# Fitting a minibinder to an SCP2 domain-containing protein

The surface covered by this binder combines aromatic and aliphatic side chains with polar ones, drawn from helices, strands and loops. It belongs to an SCP2 domain-containing protein from unclassified Candidatus Melainabacteria, of which the sequence may be one domain. All structures and binding effects described here were computed, not measured.

Target: MDDSIKVDIEGNLYFEGQKLTHDKIIEFFKKLDFEKVDDKTYQLKWQNNNQTQRINIIPEDTIFIIKDVVKESNEIKLVINDETMEKLETSTLEFNGNIPYALIKRGRIKARFNRHAAFKLGEVMLGS

Starting binder, 87 residues: MIDYEELFSEEDKRLYKLLVEKLKQKGISKKAFDKALELQGFSAQDVRLALRALAKMFSDPMEPIAEAFITILSSGGFSFSDLNLNQ

Here is the predicted structure of the unmutated complex.
Amino acid sequence: MDDSIKVDIEGNLYFEGQKLTHDKIIEFFKKLDFEKVDDKTYQLKWQNNNQTQRINIIPEDTIFIIKDVVKESNEIKLVINDETMEKLETSTLEFNGNIPYALIKRGRIKARFNRHAAFKLGEVMLGS
Amino acid sequence: MIDYEELFSEEDKRLYKLLVEKLKQKGISKKAFDKALELQGFSAQDVRLALRALAKMFSDPMEPIAEAFITILSSGGFSFSDLNLNQ
């Protein structure tokens, strides 16, 4: 069944085995609200005129990617691949081998740091 | 000027025609819609994939799909009222 959006390890979106490449289409889907359906499946949700529309989204690892880390005063901020920014809750930081992960969206979902963000996280942690 | 409908398979043409009918009901002509897509660099494949994904998302009817495309095209400050269409 190919009725789902697939997300690869790098956070790229696919539908029916083909990569979505236009930034405005990608941005539309990445900014939608979401809900966990089971251990491996989420749904993206779009509310339109008091109706909520849903499509399954299935990540290889995580739906959201942390693409940058910025130190701001006494806070570490995460730049997410949905063009939002939020504070790192350091207590949620986990490592799988050398790959860091954190919970984002008020603890609702795990996100993977990409290589650049992982490097920036190390810089911030070393500079403290 | 790209005629996106002519680049689609018959199945995708059917979906595109339904989308265009809903856009017309919202005051957006097929010509304006095709032009907006072209100006913003959408390939026929971009449109086909988005249309198919949105069609799965909005099991029926096409109204929400039209609203989604308007949202997609309007992001970043674009407005259909800014189009200068040749008659």

The binder's third helix ran across target Phe15, Leu20, Ile25, Phe28 and Phe29, and its fourth lay against target Lys24, Phe28 and Trp46. Each trial substituted binder residues in the best design so far and was compared with it.

## Trial 1: leucine in place of Arg52, proline in place of Ile72

The calculation strongly disfavored this pair, finding no reliable binding mode. Leucine could not keep Arg52's salt bridge to target Glu16. Proline, lacking an amide hydrogen, may have distorted the fourth helix where Ile72 had met target Lys24, Ile25 and Phe28.

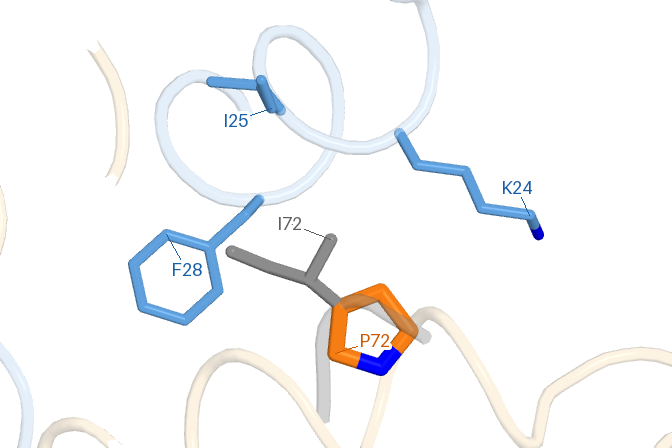
Proline in place of Ile72 near target Lys24, Ile25 and Phe28, with the old side chain gray, the new orange and the target blue. The close-ups each come from a single predicted structure, whose polar contacts are dashed; the text follows the consensus of the predictions, so the two can differ.

## Trial 2: asparagine in place of Arg48, tyrosine in place of Phe58

This variant was inferior by the score. The shorter Asn48 lost the hydrogen bond to target Gln18, while Tyr58 kept target Gln53 but left Trp46. Binder Leu73's backbone bond to target Lys24 also disappeared.

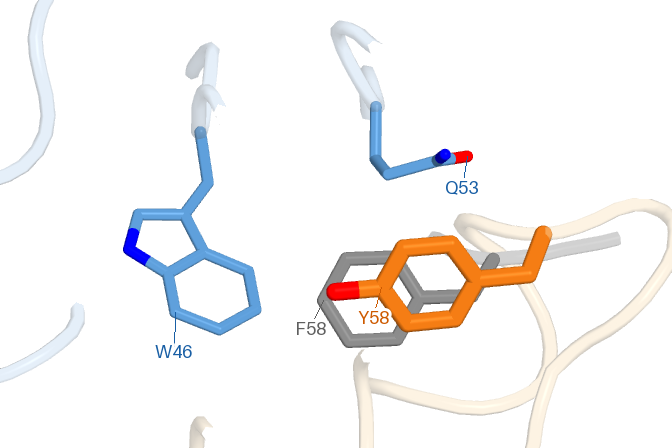
Tyrosine in place of Phe58, with target Trp46 and Gln53.

## Trial 3: tyrosines in place of Phe42 and Asp46

Both together were heavily disfavored, and the binder could not be placed with confidence. Phe42 had rested against target His22 and Ile25, and Asp46 had hydrogen-bonded to target Thr21. An added hydroxyl and a new ring may have crowded this corner.

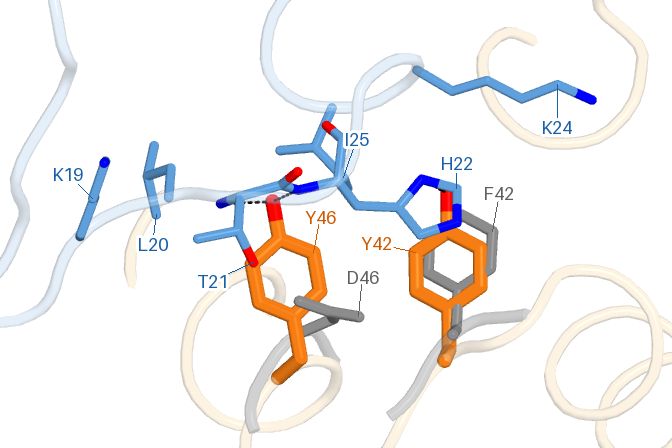
Tyrosines in place of Phe42 and Asp46, near target Thr21, His22 and Ile25.

## Trial 4: lysine in place of Arg14, asparagine in place of Gln40, alanine in place of Phe58

The calculation favored this combination, which became the best design so far. Position 14 lay outside the interface, and Asn40 preserved the hydrogen bonds to target His22 and Lys24. Ala58 gave up target Trp46, but neighboring Met57 reached target Leu44 and formed a backbone-to-backbone hydrogen bond with target Arg54. Removing the ring may have let the binder settle against that strand, though no substitution was tested alone.

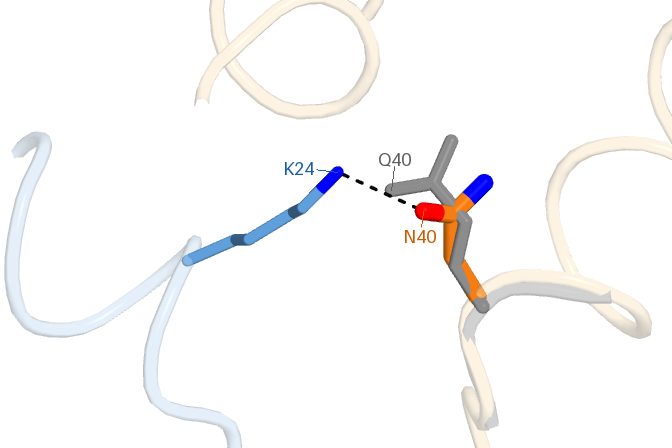
Asparagine in place of Gln40, with target Lys24.

## Trial 5: glutamate in place of Gly41, alanine in place of Arg52

The score was essentially unchanged, and the pair was not kept. Position 41 still only grazed target His22. Ala52 retained target Phe15 but lost the salt bridge to target Glu16, which binder Arg48 took over, perhaps in compensation.

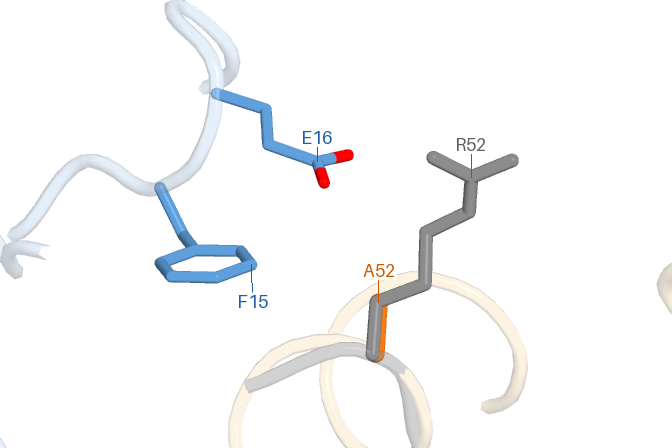
Alanine in place of Arg52, with target Phe15 and Glu16.

## Trial 6: isoleucine in place of Leu54, arginine in place of Glu67

The result was inferior by the score. Ile54, branched nearer the backbone, held target Phe28 but lost Phe29, and binder Met57 left target Leu32 and Leu44. These nonpolar losses may have outweighed Arg67's new hydrogen bond to target Asn48.

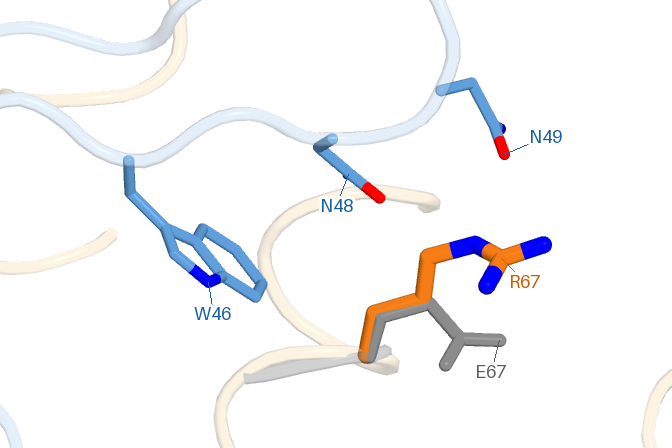
Arginine in place of Glu67, with target Trp46, Asn48 and Asn49.

## Trial 7: arginines in place of Glu67 and Ala68, asparagine in place of Leu73

Strongly disfavored by the calculation, this variant yielded no dependable complex. The original residues had met target Trp46, Asn48, Phe28 and Lys24. Adjacent positive charges beside the aromatic rings, together with the loss of a helix-friendly leucine, may have unsettled the fourth helix.

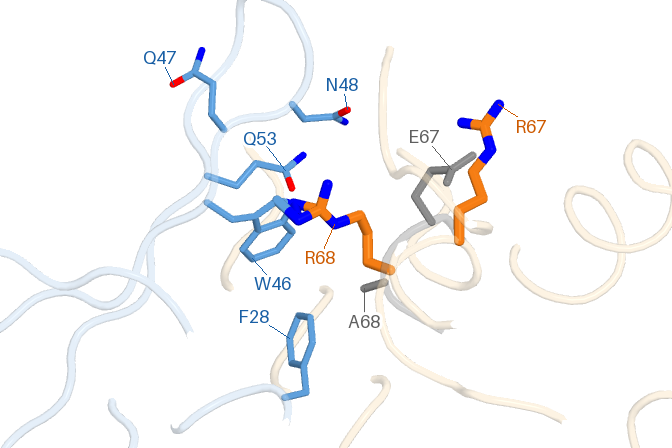
Arginines in place of Glu67 and Ala68, near target Phe28, Trp46 and Asn48.

## Trial 8: methionine in place of Gly41, phenylalanine in place of Leu73

The calculation disfavored these substitutions. Met41 gained no real hold on target His22. Target Lys24 lost its hydrogen bonds to both position 73's backbone and binder Asn40, suggesting that added bulk had shifted this polar anchor.

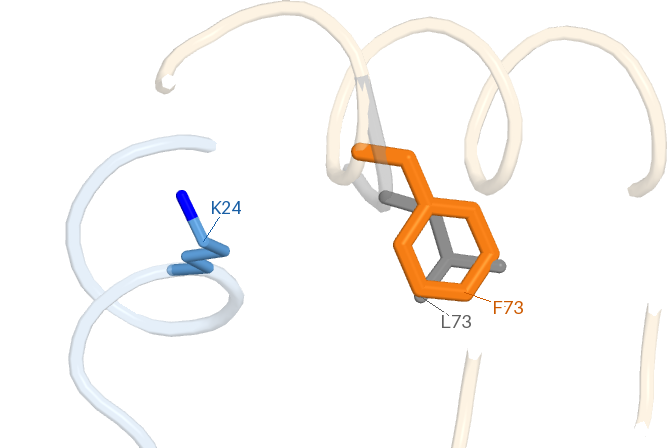
Phenylalanine in place of Leu73, with target Lys24.

## Trial 9: methionine in place of Glu67, serine in place of Ala68

By the score, this pair was far inferior. Met67 kept target Trp46 but lost Asn48, and Ser68 kept target Phe28 but lost Trp46. Serine is more polar than alanine and less suited to helices, although the modest contact changes do not fully explain so large a drop.

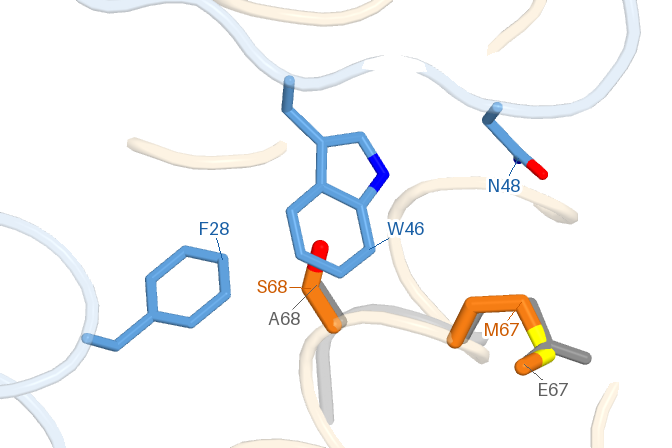
Methionine in place of Glu67 and serine in place of Ala68, with target Phe28, Trp46 and Asn48.

## Trial 10: serine in place of Ala53, arginine in place of Ala68

This design was disfavored. Ser53 added target Phe29 to its Phe15 contact, and Arg68 still lay against target Phe28 and Trp46, while binder Glu67 lost target Asn48. The rings stayed covered, but plausibly by groups too polar to suit them.

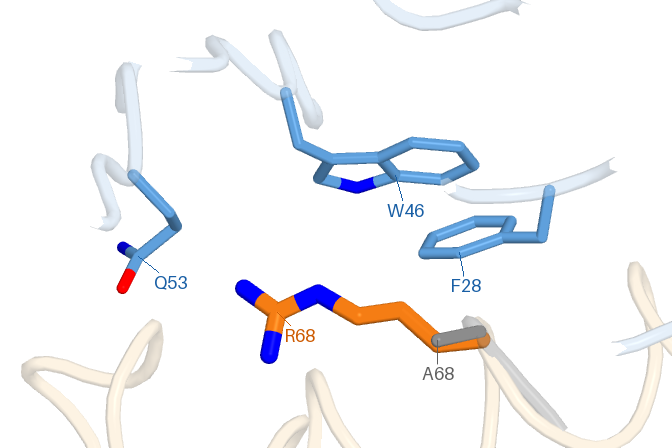
Arginine in place of Ala68, with target Phe28, Trp46 and Gln53.

## Trial 11: histidine in place of Phe42, tyrosine in place of Gln45, glutamate in place of Met57

The three proved far inferior by the score, leaving the binder's placement uncertain. They altered the nonpolar contact with target Ile25, the hydrogen bond to target Gln18 and the fit against target Leu32, Leu44 and Ile55. Burying a carboxylate among those last residues would probably be costly.

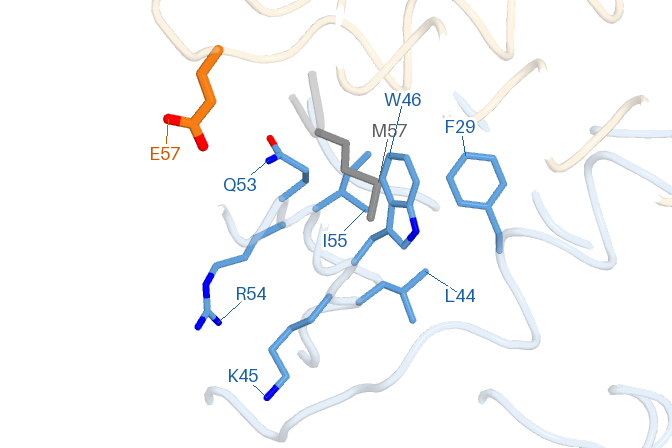
Glutamate in place of Met57, laid onto the earlier design's pose, near target Leu44, Arg54 and Ile55.

## Trial 12: tyrosine in place of Phe42, asparagine in place of Arg48, leucine in place of Ala58

The calculation strongly disfavored this set and gave no trustworthy arrangement. Tyr42, facing target His22 and Ile25, had now accompanied that result twice, which casts suspicion on its hydroxyl. Shortening Arg48 near target Gln18 or enlarging Ala58 near target Gln53 could also have contributed.

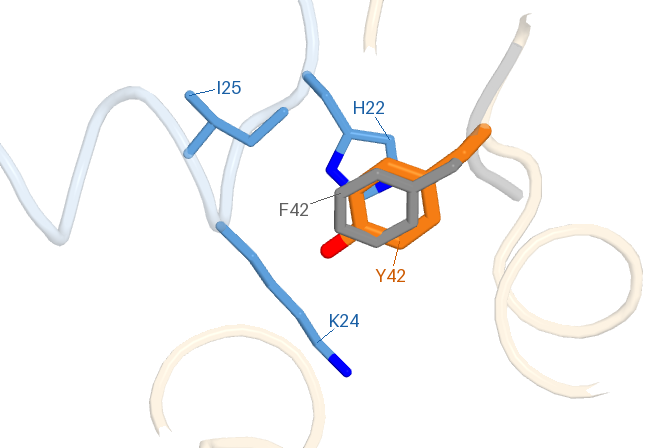
Tyrosine in place of Phe42, with target His22, Lys24 and Ile25.

## Trial 13: methionine in place of Ala50, histidine in place of Arg52

This pair scored as inferior. Met50 reached beyond target Ile25 to Phe29, which binder Leu54 relinquished, and binder Asp46 lost its bond to target Thr21. His52 offered target Glu16 a hydrogen bond instead of a salt bridge, possibly a poorer match for its charge.

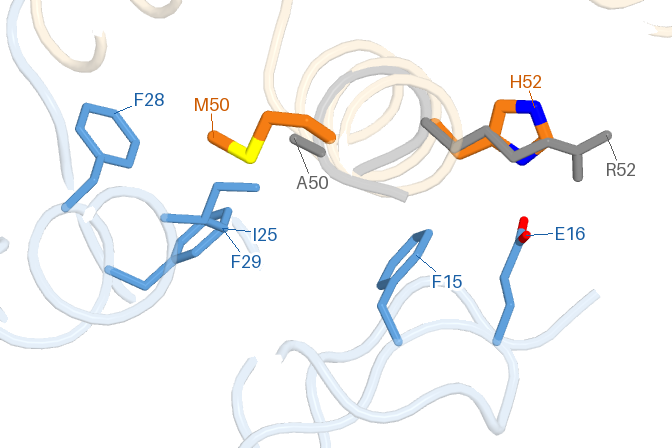
Methionine in place of Ala50 and histidine in place of Arg52, near target Glu16, Ile25 and Phe29.

## Trial 14: lysine in place of Glu6, glutamate in place of Leu18

The calculation was indifferent to this pair, which was not retained. Neither position made lasting contact with the target, before or after.

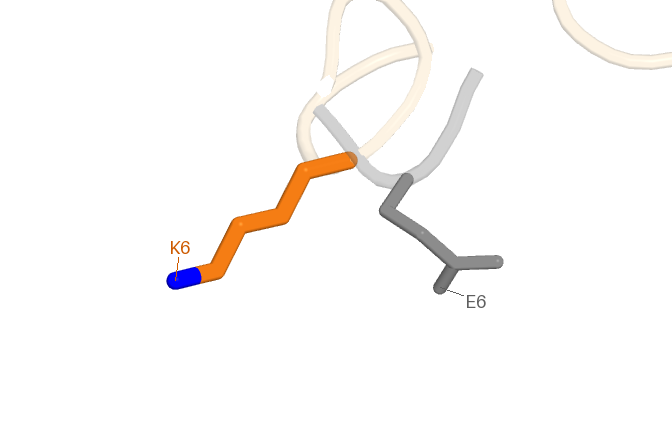
Lysine in place of Glu6, with no target residue close enough to draw.

## Trial 15: asparagine in place of Met57, glutamine in place of Glu63

The score stayed about level, so the best design so far stood. Asn57 abandoned most of methionine's contacts but kept target Ile55 and hydrogen-bonded to the backbone of target Asp3. Gln63 lost the bond to target Asn49. Binder Leu54 gained target Trp46 and binder Lys56 formed a salt bridge with target Glu16, perhaps offsetting the losses.

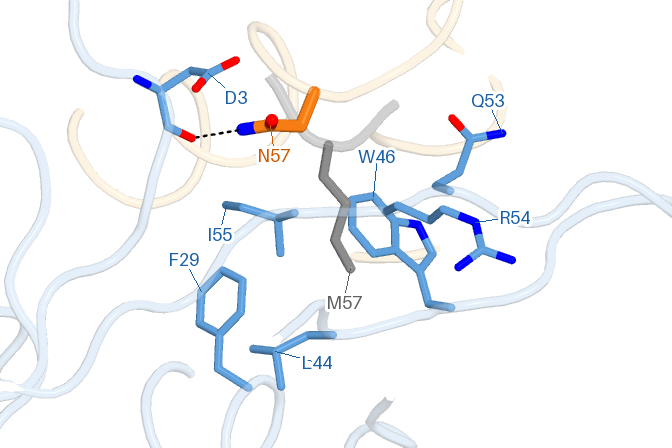
Asparagine in place of Met57, near target Asp3, Arg54 and Ile55.

## Trial 16: leucine in place of Ala50, asparagine in place of Pro61

Superior by the score, this variant became the best design so far. Leu50 spanned target Ile25 and Phe29, where alanine had reached only Ile25, while Asn61 merely brushed target Gln51. Methionine had made the same contacts in trial 13, so any advantage may lie in leucine's less flexible shape, or in the accompanying loop substitution.

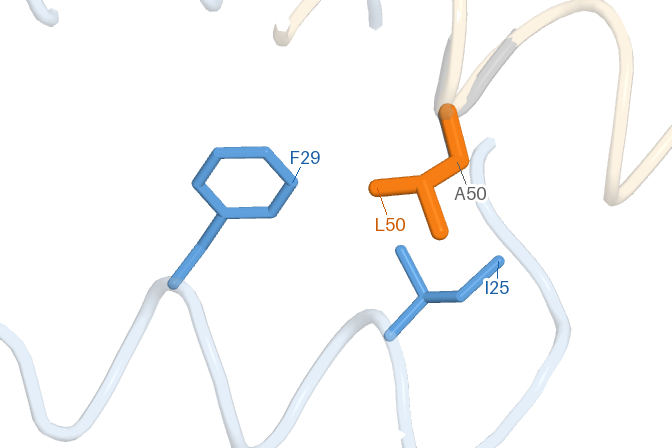
Leucine in place of Ala50, with target Ile25 and Phe29.

## Trial 17: asparagines in place of Phe42 and Ala58, isoleucine in place of Ala53

This combination was heavily disfavored. Ile53 added target Leu20 and Phe29, and Asn58 drew closer to target Gln53, but Asn42 nearly let go of target His22 and Ile25. The bonds from binder Asn40 and Leu73 to target Lys24 vanished, as did Met57's to target Arg54. The extra packing apparently could not repay these losses.

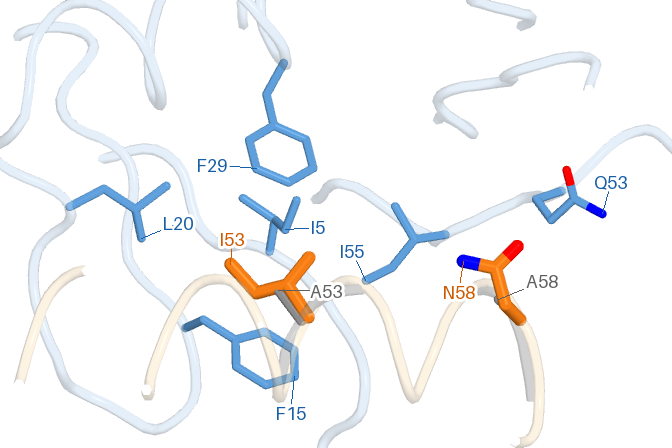
Isoleucine in place of Ala53 and asparagine in place of Ala58, near target Phe15, Phe29 and Gln53.

## What the target wants

The best design came from trial 16 and carried Lys14, Asn40, Leu50, Ala58 and Asn61. It was far superior to the start by the score, with a confidently predicted interface.

Final binder: MIDYEELFSEEDKKLYKLLVEKLKQKGISKKAFDKALELNGFSAQDVRLLLRALAKMASDNMEPIAEAFITILSSGGFSFSDLNLNQ

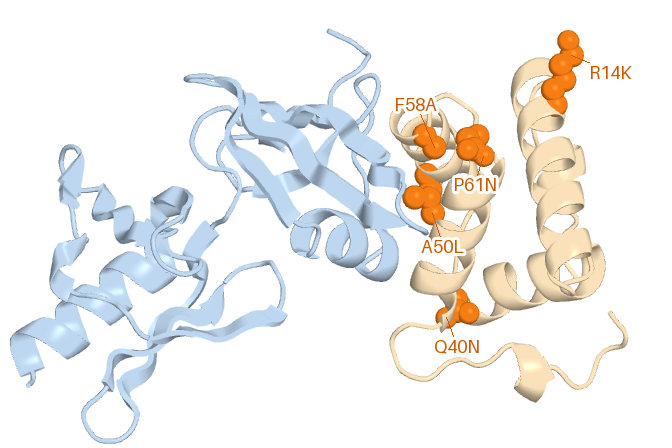
The final complex, with the target pale blue, the binder pale orange and side chains differing from the start as orange spheres.

The predictions favor a nonpolar center: binder Phe42 against target His22 and Ile25, leucines at 50 and 54 over target Ile25, Phe28 and Phe29, and Ile72 beside target Phe28. Alanine suited binder positions 53, 58 and 68. Binder Met57 lay along the target strand at Arg54, although a variant with asparagine there scored similarly.

Around that center, they favor hydrogen bonds from binder Asn40 and the Leu73 backbone to target Lys24, Arg48 reaching target Gln18, Glu67 beside target Trp46 and Asn48, and a positive charge near target Glu16. Because substitutions came in groups, the cautions are inferences: avoid replacing binder Phe42, putting polar groups at 68, burying charge at 57 or placing proline in the fourth helix.